Researcher: The target is a Dabb family protein from a Cyclobacteriaceae bacterium: MITHIVFFNIKPELNKEEVLNSLKKRLLNLNHSIKELKHLEFGINFNSSPASYDAALYSTFDSKKDLETYQNHPEHIEAKEYIADVTTTRAVVDYEI

The starting binder is an antibody Fv, numbered sequentially along each chain: VH: QVQLQQPGADLVRPGVSVKLSCKASGYTFDDYVMNWVKQRPGQGLEWIGMIDDGMRIKRLSQKFKDKATLTVDKSSSTAYMQLSSPTSEDSAVYYCARSPFLSPNKEYWGQGTLVTVSA VL: DIVLTQSPASLTVSLGQRATISCRASKSVFFEGTVYFEWYQQKPGQPPKLLIYRASNLNSGIPARFSGSGSRTDFTLTINPVEADDVATYYCQQREKKVQTFGGGTKLEIK

Structure prediction before any mutation:
């Protein structure tokens, strides 16, 4: 099982709550359109410490090949573009269990 | 069931700003992008820009950066495009078009508003 | 901005024949495994109608006699066989992530 985790920070000039709720809705819809995506969840962080990110995306795949297919999927590439327009930083961890 | 309603025509005096409307129905307004496209009589299509109000994203073509302003009214599901300082070169049909962020499948077009800038 | 150059500007074909319309981009519209390129049909007094998206995908409700092909900078719309209903102007479009542009159009007529 392959796990793909991404942390996001929203641009400070944007309304964080409104953008995160819209982003959550769009990212959760990927569960319905990308069959290689076994599971995706999106969590909005309730903590605001200096080490905190604003949100996390947690996703799982059956194989590294399925992760690659997901990453190249047109709807995922579209998501990368609107994520890039509203975020300042991101961090990524990929691991296998 | 997705519909984009635009006024059929608008007669505009030179130099007097005009605000074109596009009223959307049949879908959740903030889930999609609204595009604006210009077409002068007998000429091709020009992309003006787009607004994604749900993601707080606006993009404008460089040509229209100082000419067009894109806004929305979420409560009425209406998108607006304002033309500043109209000239005869702004006489055209202006379309609104709803799409996903990049991919145009499930794209819907309004019927367009014919803007005439009087001489 | 990416400039799209369509050719020819106008095209006259007989019913039942093949029509081929070309569009060349000034820069590659292929980015991160996805091609951002569309074809539209427009009839007088009507908004544009999407025929082909992402270079080769037939839009819902469009007849299979329309097809798209190409890569990176060179793209083609093919209509085969041409029918009377195909009299229209055809536009290519690119949707590279920041700015969208259209080609100049190709007017198709039946002789």

How does it sit?

Modeller: All structures and binding effects here are computed predictions, not laboratory measurements. The Fv lies against the target's helices. In CDR-H2, heavy-chain Met55 nestles among target Ser22, Leu23, Arg26, Tyr82 and Val86. In CDR-H3, heavy-chain Phe101 and Leu102 rest against target Glu78 and Glu81. Heavy-chain Asp31, Asp52, Arg56 and Arg59 form salt bridges with target Lys25, Arg26, Glu18 and Asp85, respectively. This is our template until a mutant improves on it.

Researcher: What does light-chain Phe31→Lys do?

Modeller: Predicted affinity increases. The CDR-L1 phenylalanine only grazes target Glu81, whereas lysine forms a salt bridge with it, and heavy-chain Arg59 now reaches that glutamate too. A positive charge probably suits this acidic spot better than a ring. The swap joins the template.

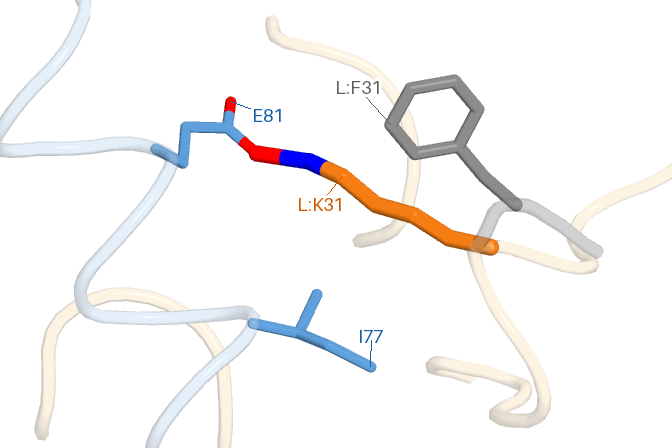
Light-chain Phe31→Lys, with the old side chain gray, the new one orange, and target Ile77 and Glu81 blue. Each close-up shows one of several predicted models, with close polar atoms joined by dashes; the discussion ignores those that don't recur across predictions.

Researcher: And heavy-chain Phe101→Gln?

Modeller: Predicted affinity decreases sharply. Phenylalanine lies against target Glu78, Glu81 and Tyr82, with a backbone hydrogen bond to Glu78. The mutant cannot be placed reliably, so I can only infer that a polar amide is a poor substitute for that broad nonpolar surface.

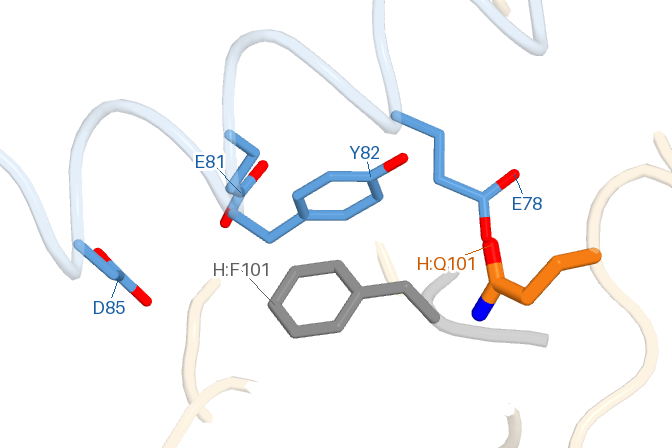
Heavy-chain Phe101→Gln, overlaid on the template's pose beside target Glu78, Glu81, Tyr82 and Asp85.

Researcher: What about its neighbour, heavy-chain Leu102→Ile?

Modeller: That decreases predicted affinity. Leucine touches target Glu78 and Glu81; isoleucine keeps only Glu78, though it adds a backbone hydrogen bond there. Heavy-chain Arg59 loses its bridge to target Glu81, and heavy-chain Phe101 its packing against target Glu78. Branching next to the backbone may unsettle the loop.

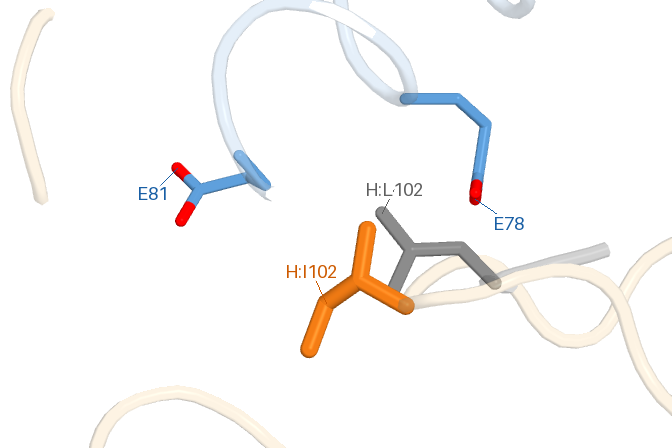
Heavy-chain Leu102→Ile beside target Glu78 and Glu81.

Researcher: How does heavy-chain Met55→Phe fare?

Modeller: There is a large decrease in predicted affinity. The ring meets the same target residues as methionine, but heavy-chain Arg56 loses target Val19, and heavy-chain Ile57 loses target Tyr82 and Asp85. Despite new contacts elsewhere, the rigid ring may be crowding its CDR-H2 neighbours off the surface.

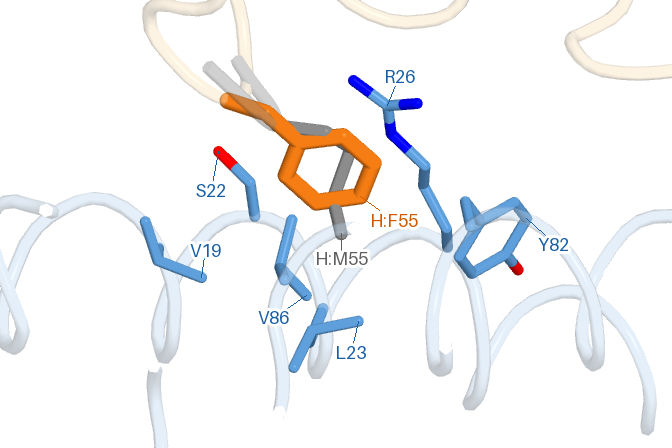
Heavy-chain Met55→Phe among target Ser22, Leu23, Arg26, Tyr82 and Val86.

Researcher: Suppose heavy-chain Arg59→Val comes with light-chain Thr34→Asp.

Modeller: Predicted affinity decreases greatly, and no dependable pose emerges. Valine cannot make arginine's salt bridges to target Glu81 and Asp85. Aspartate brings negative charge toward an acidic helix, where threonine just brushes target Asn72, Pro74 and Ile77. Either swap could be responsible, and neither is kept.

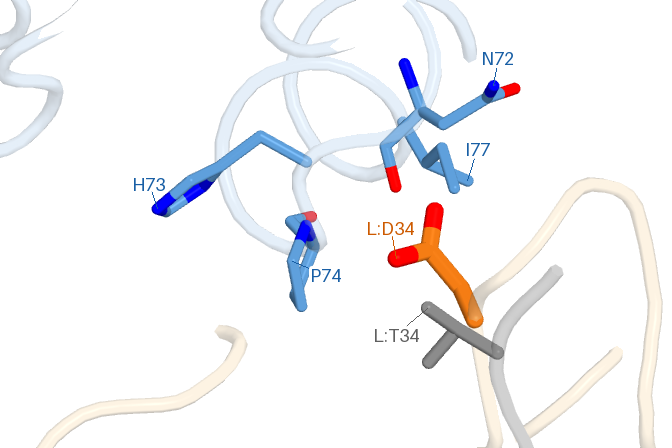
Light-chain Thr34→Asp, overlaid on the template's pose near target Asn72, His73, Pro74 and Ile77.

Researcher: What of heavy-chain Met55→Leu together with heavy-chain Pro104→Leu?

Modeller: The pair increases predicted affinity. Heavy-chain Leu55 retains methionine's partners except target Val86. In CDR-H3, heavy-chain Leu104 reaches target Tyr82, where proline has no lasting contact. Heavy-chain Met50 and Asp52 also close against that tyrosine, the aspartate adding a hydrogen bond.

Meanwhile, heavy-chain Arg59 gives up target Glu81, and heavy-chain Phe101 leaves target Glu78, now lying against Arg26, Ala79 and Tyr82. Enclosing the tyrosine plausibly outweighs the losses, though neither swap can be credited alone. Both enter the template.

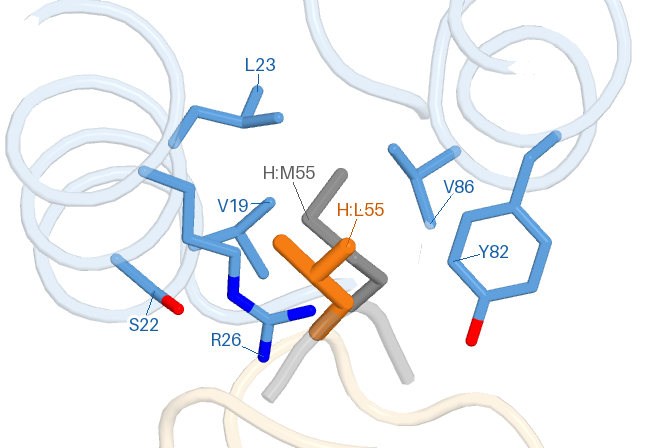
Heavy-chain Met55→Leu among target Ser22, Leu23, Arg26, Tyr82 and Val86.

Researcher: And heavy-chain Phe101→Ile with light-chain Lys98→Gly?

Modeller: A steep decrease in predicted affinity follows. The mutant, whose placement is uncertain, lacks both the ring that meets target Arg26, Ala79 and Tyr82 and the CDR-L3 lysine that pairs with target Asp85. Lost packing and lost charge could each contribute.

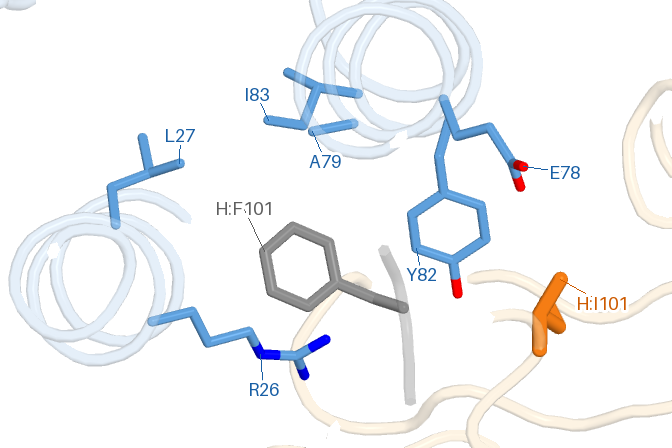
Heavy-chain Phe101→Ile, overlaid on the template's pose near target Arg26, Leu27, Ala79, Tyr82 and Ile83.

Researcher: What happens with heavy-chain Leu102→Phe?

Modeller: Predicted affinity increases. In the current template, leucine touches target Leu30, Glu75 and Ala79, and phenylalanine keeps those partners. In addition, heavy-chain Phe101 reaches target Ile83, and heavy-chain Leu104 gains a backbone hydrogen bond to target Glu78. The larger, flat side chain may fill this patch better and seat the whole loop more snugly. This mutant becomes the template.

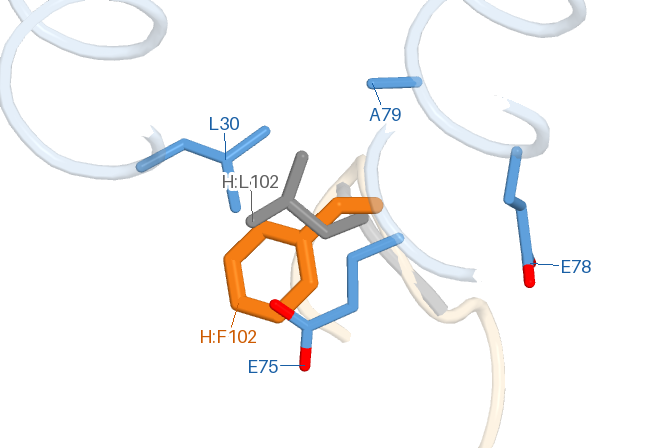
Heavy-chain Leu102→Phe beside target Leu30, Glu75, Glu78 and Ala79.

Researcher: How about light-chain Thr34→Asn?

Modeller: Predicted affinity is essentially unchanged. Both side chains rest against target Pro74 and Ile77, and asparagine adds a hydrogen bond to the proline's backbone. That bond may merely replace one with water. The template keeps threonine.

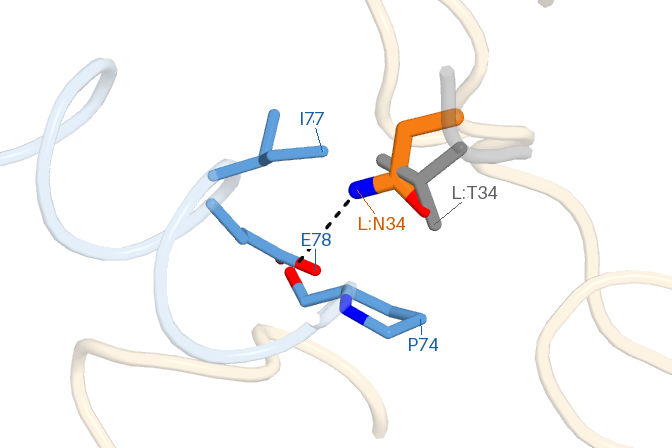
Light-chain Thr34→Asn near target Pro74, Ile77 and Glu78.

Researcher: What do heavy-chain Phe101→Leu and Leu104→Ile do together?

Modeller: They decrease predicted affinity substantially. Heavy-chain Phe101 by now spans target Arg26, Leu27, Leu30, Ala79, Tyr82 and Ile83, while its replacement holds only Arg26 and Tyr82. Heavy-chain Ile104 loses both the packing against target Tyr82 and the backbone bond to Glu78. Neighbouring loop residues find new contacts, apparently without compensating. The cost cannot be divided between the swaps.

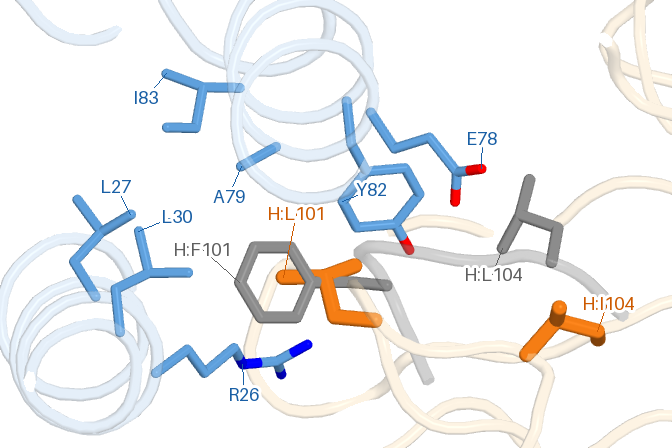
Heavy-chain Phe101→Leu and Leu104→Ile among target Arg26, Leu27, Leu30, Glu78, Ala79, Tyr82 and Ile83.

Researcher: And heavy-chain Phe101→Ile by itself?

Modeller: Predicted affinity again decreases sharply. Of the ring's partners, isoleucine retains only target Arg26. Heavy-chain Phe102 picks up target Arg26 and Leu27, but heavy-chain Leu104 loses its bond to target Glu78. Being hydrophobic seems insufficient here: the ring's reach and shape probably let it bridge the helices.

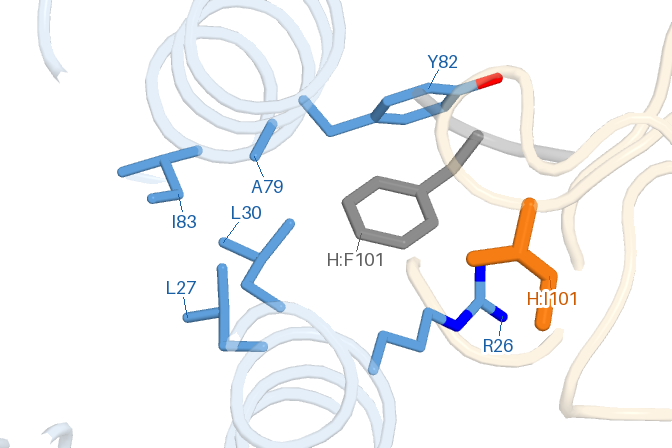
Heavy-chain Phe101→Ile among target Arg26, Leu27, Leu30, Ala79, Tyr82 and Ile83.

Researcher: What follows from heavy-chain Asp52→His?

Modeller: A large decrease in predicted affinity, with no trustworthy pose. Aspartate forms a salt bridge with target Arg26 while touching and hydrogen bonding to Tyr82. Histidine is bulkier and lacks the negative charge, so it probably cannot serve both partners.

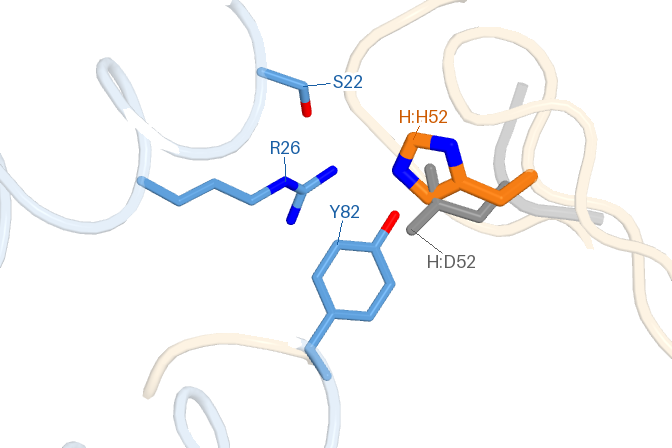
Heavy-chain Asp52→His beside target Ser22, Arg26 and Tyr82.

Researcher: Take heavy-chain Asp31→Tyr with heavy-chain Leu104→Phe.

Modeller: Predicted affinity decreases for this mutant. In CDR-H1, tyrosine lies along target Lys25, Arg26 and Asn29 but forfeits aspartate's salt bridge to Lys25. Heavy-chain Phe104 still meets target Tyr82, without leucine's backbone bond to Glu78. Heavy-chain Met50 and Phe101 also lose target Tyr82 and Ile83, respectively. The extra aromatic surface apparently does not repay these losses, whichever swap matters more.

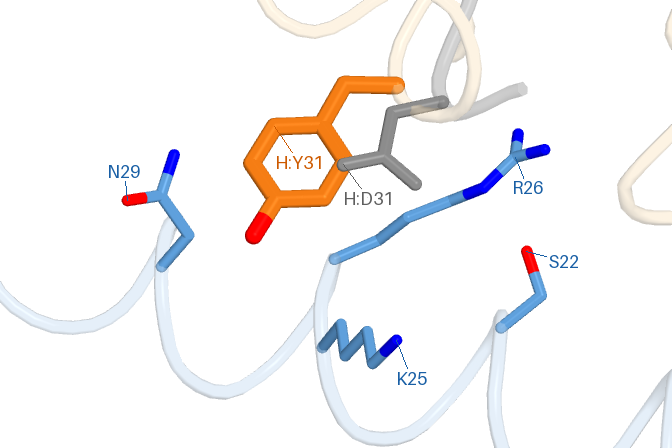
Heavy-chain Asp31→Tyr near target Ser22, Lys25, Arg26 and Asn29.

Researcher: What does heavy-chain Arg56→Ser do?

Modeller: It leaves predicted affinity about level. Arginine touches target Leu14 and pairs with Glu18, whereas serine only skims Leu14. That salt bridge may be worth little because it lies at the edge of the site, where water can compete. Arginine stays in the template.

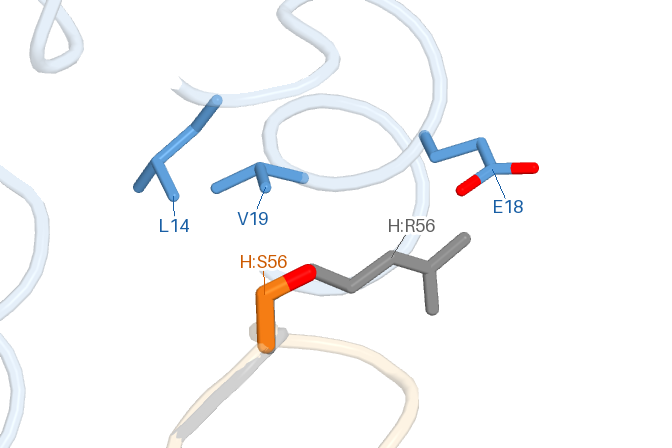
Heavy-chain Arg56→Ser beside target Leu14, Glu18 and Val19.

Researcher: And heavy-chain Phe101→Ile paired with light-chain Val99→Tyr?

Modeller: Together they decrease predicted affinity. Isoleucine again holds only target Arg26, and heavy-chain Leu104 loses its bond to target Glu78. Neither valine nor tyrosine at the CDR-L3 position makes a consistent target contact, so the contacts don't clearly explain why the decrease is milder than with isoleucine alone.

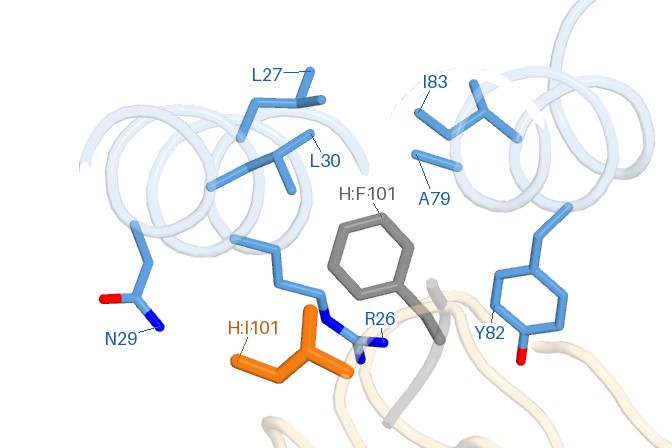
Heavy-chain Phe101→Ile near target Arg26, Leu27, Asn29, Leu30, Ala79, Tyr82 and Ile83.

Researcher: How does heavy-chain Phe102→Tyr compare?

Modeller: Predicted affinity holds roughly steady. Either ring sits against target Leu30, Glu75 and Ala79, suggesting that the hydroxyl is tolerated but adds little. Phenylalanine remains.

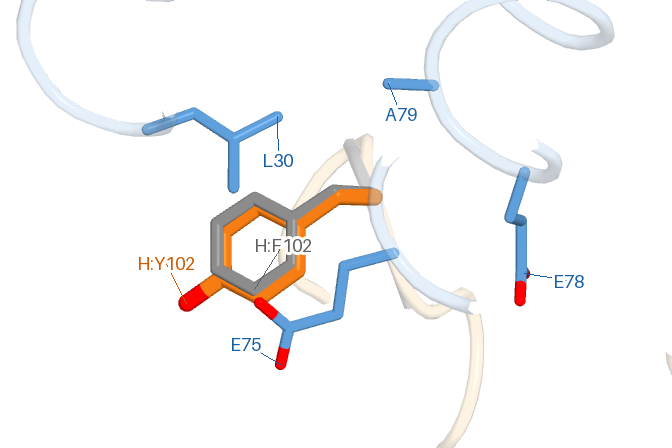
Heavy-chain Phe102→Tyr beside target Leu30, Glu75, Glu78 and Ala79.

Researcher: Which design comes out best overall?

Modeller: The template carrying light-chain Phe31→Lys and heavy-chain Met55→Leu, Leu102→Phe and Pro104→Leu. Its predicted affinity is far above the starting design's, and its interface is modelled with confidence. Its sequence is: VH: QVQLQQPGADLVRPGVSVKLSCKASGYTFDDYVMNWVKQRPGQGLEWIGMIDDGLRIKRLSQKFKDKATLTVDKSSSTAYMQLSSPTSEDSAVYYCARSPFFSLNKEYWGQGTLVTVSA VL: DIVLTQSPASLTVSLGQRATISCRASKSVFKEGTVYFEWYQQKPGQPPKLLIYRASNLNSGIPARFSGSGSRTDFTLTINPVEADDVATYYCQQREKKVQTFGGGTKLEIK

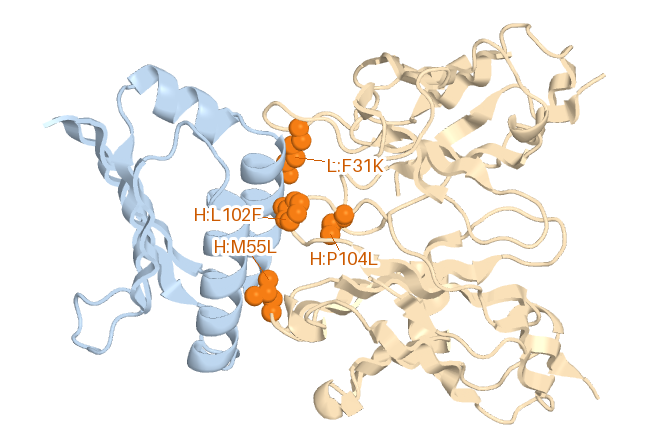
The whole final complex, with the target pale blue, the binder pale orange and side chains that differ from the start as orange spheres.

Researcher: So what does this target want from a binder?

Modeller: The predictions favor a nonpolar core spanning its helices. That means phenylalanine at heavy-chain 101, reaching from target Arg26 and Leu27 across to Tyr82 and Ile83, and phenylalanine or tyrosine at heavy-chain 102, against target Leu30 and Ala79. Leucines at heavy-chain 55 and 104, supported as a pair, help enclose target Tyr82.

Around that core, they favor complementary charges. Heavy-chain Asp52 and Asp31 face target Arg26 and Lys25, with the clearer evidence for Asp52. Along the acidic helix, light-chain Lys31 meets target Glu81, light-chain Arg54 and Arg95 meet target Glu78, and heavy-chain Arg59 and light-chain Lys98 meet target Asp85. The edges look more forgiving, accepting serine at heavy-chain 56 or asparagine at light-chain 34.

The predictions disfavor losing the ring at heavy-chain 101, and likewise phenylalanine at heavy-chain 55, histidine at heavy-chain 52 and isoleucine at heavy-chain 102. Replacing heavy-chain Leu104 or removing the positive charges facing target Asp85 also looks risky, although that evidence comes only from paired swaps.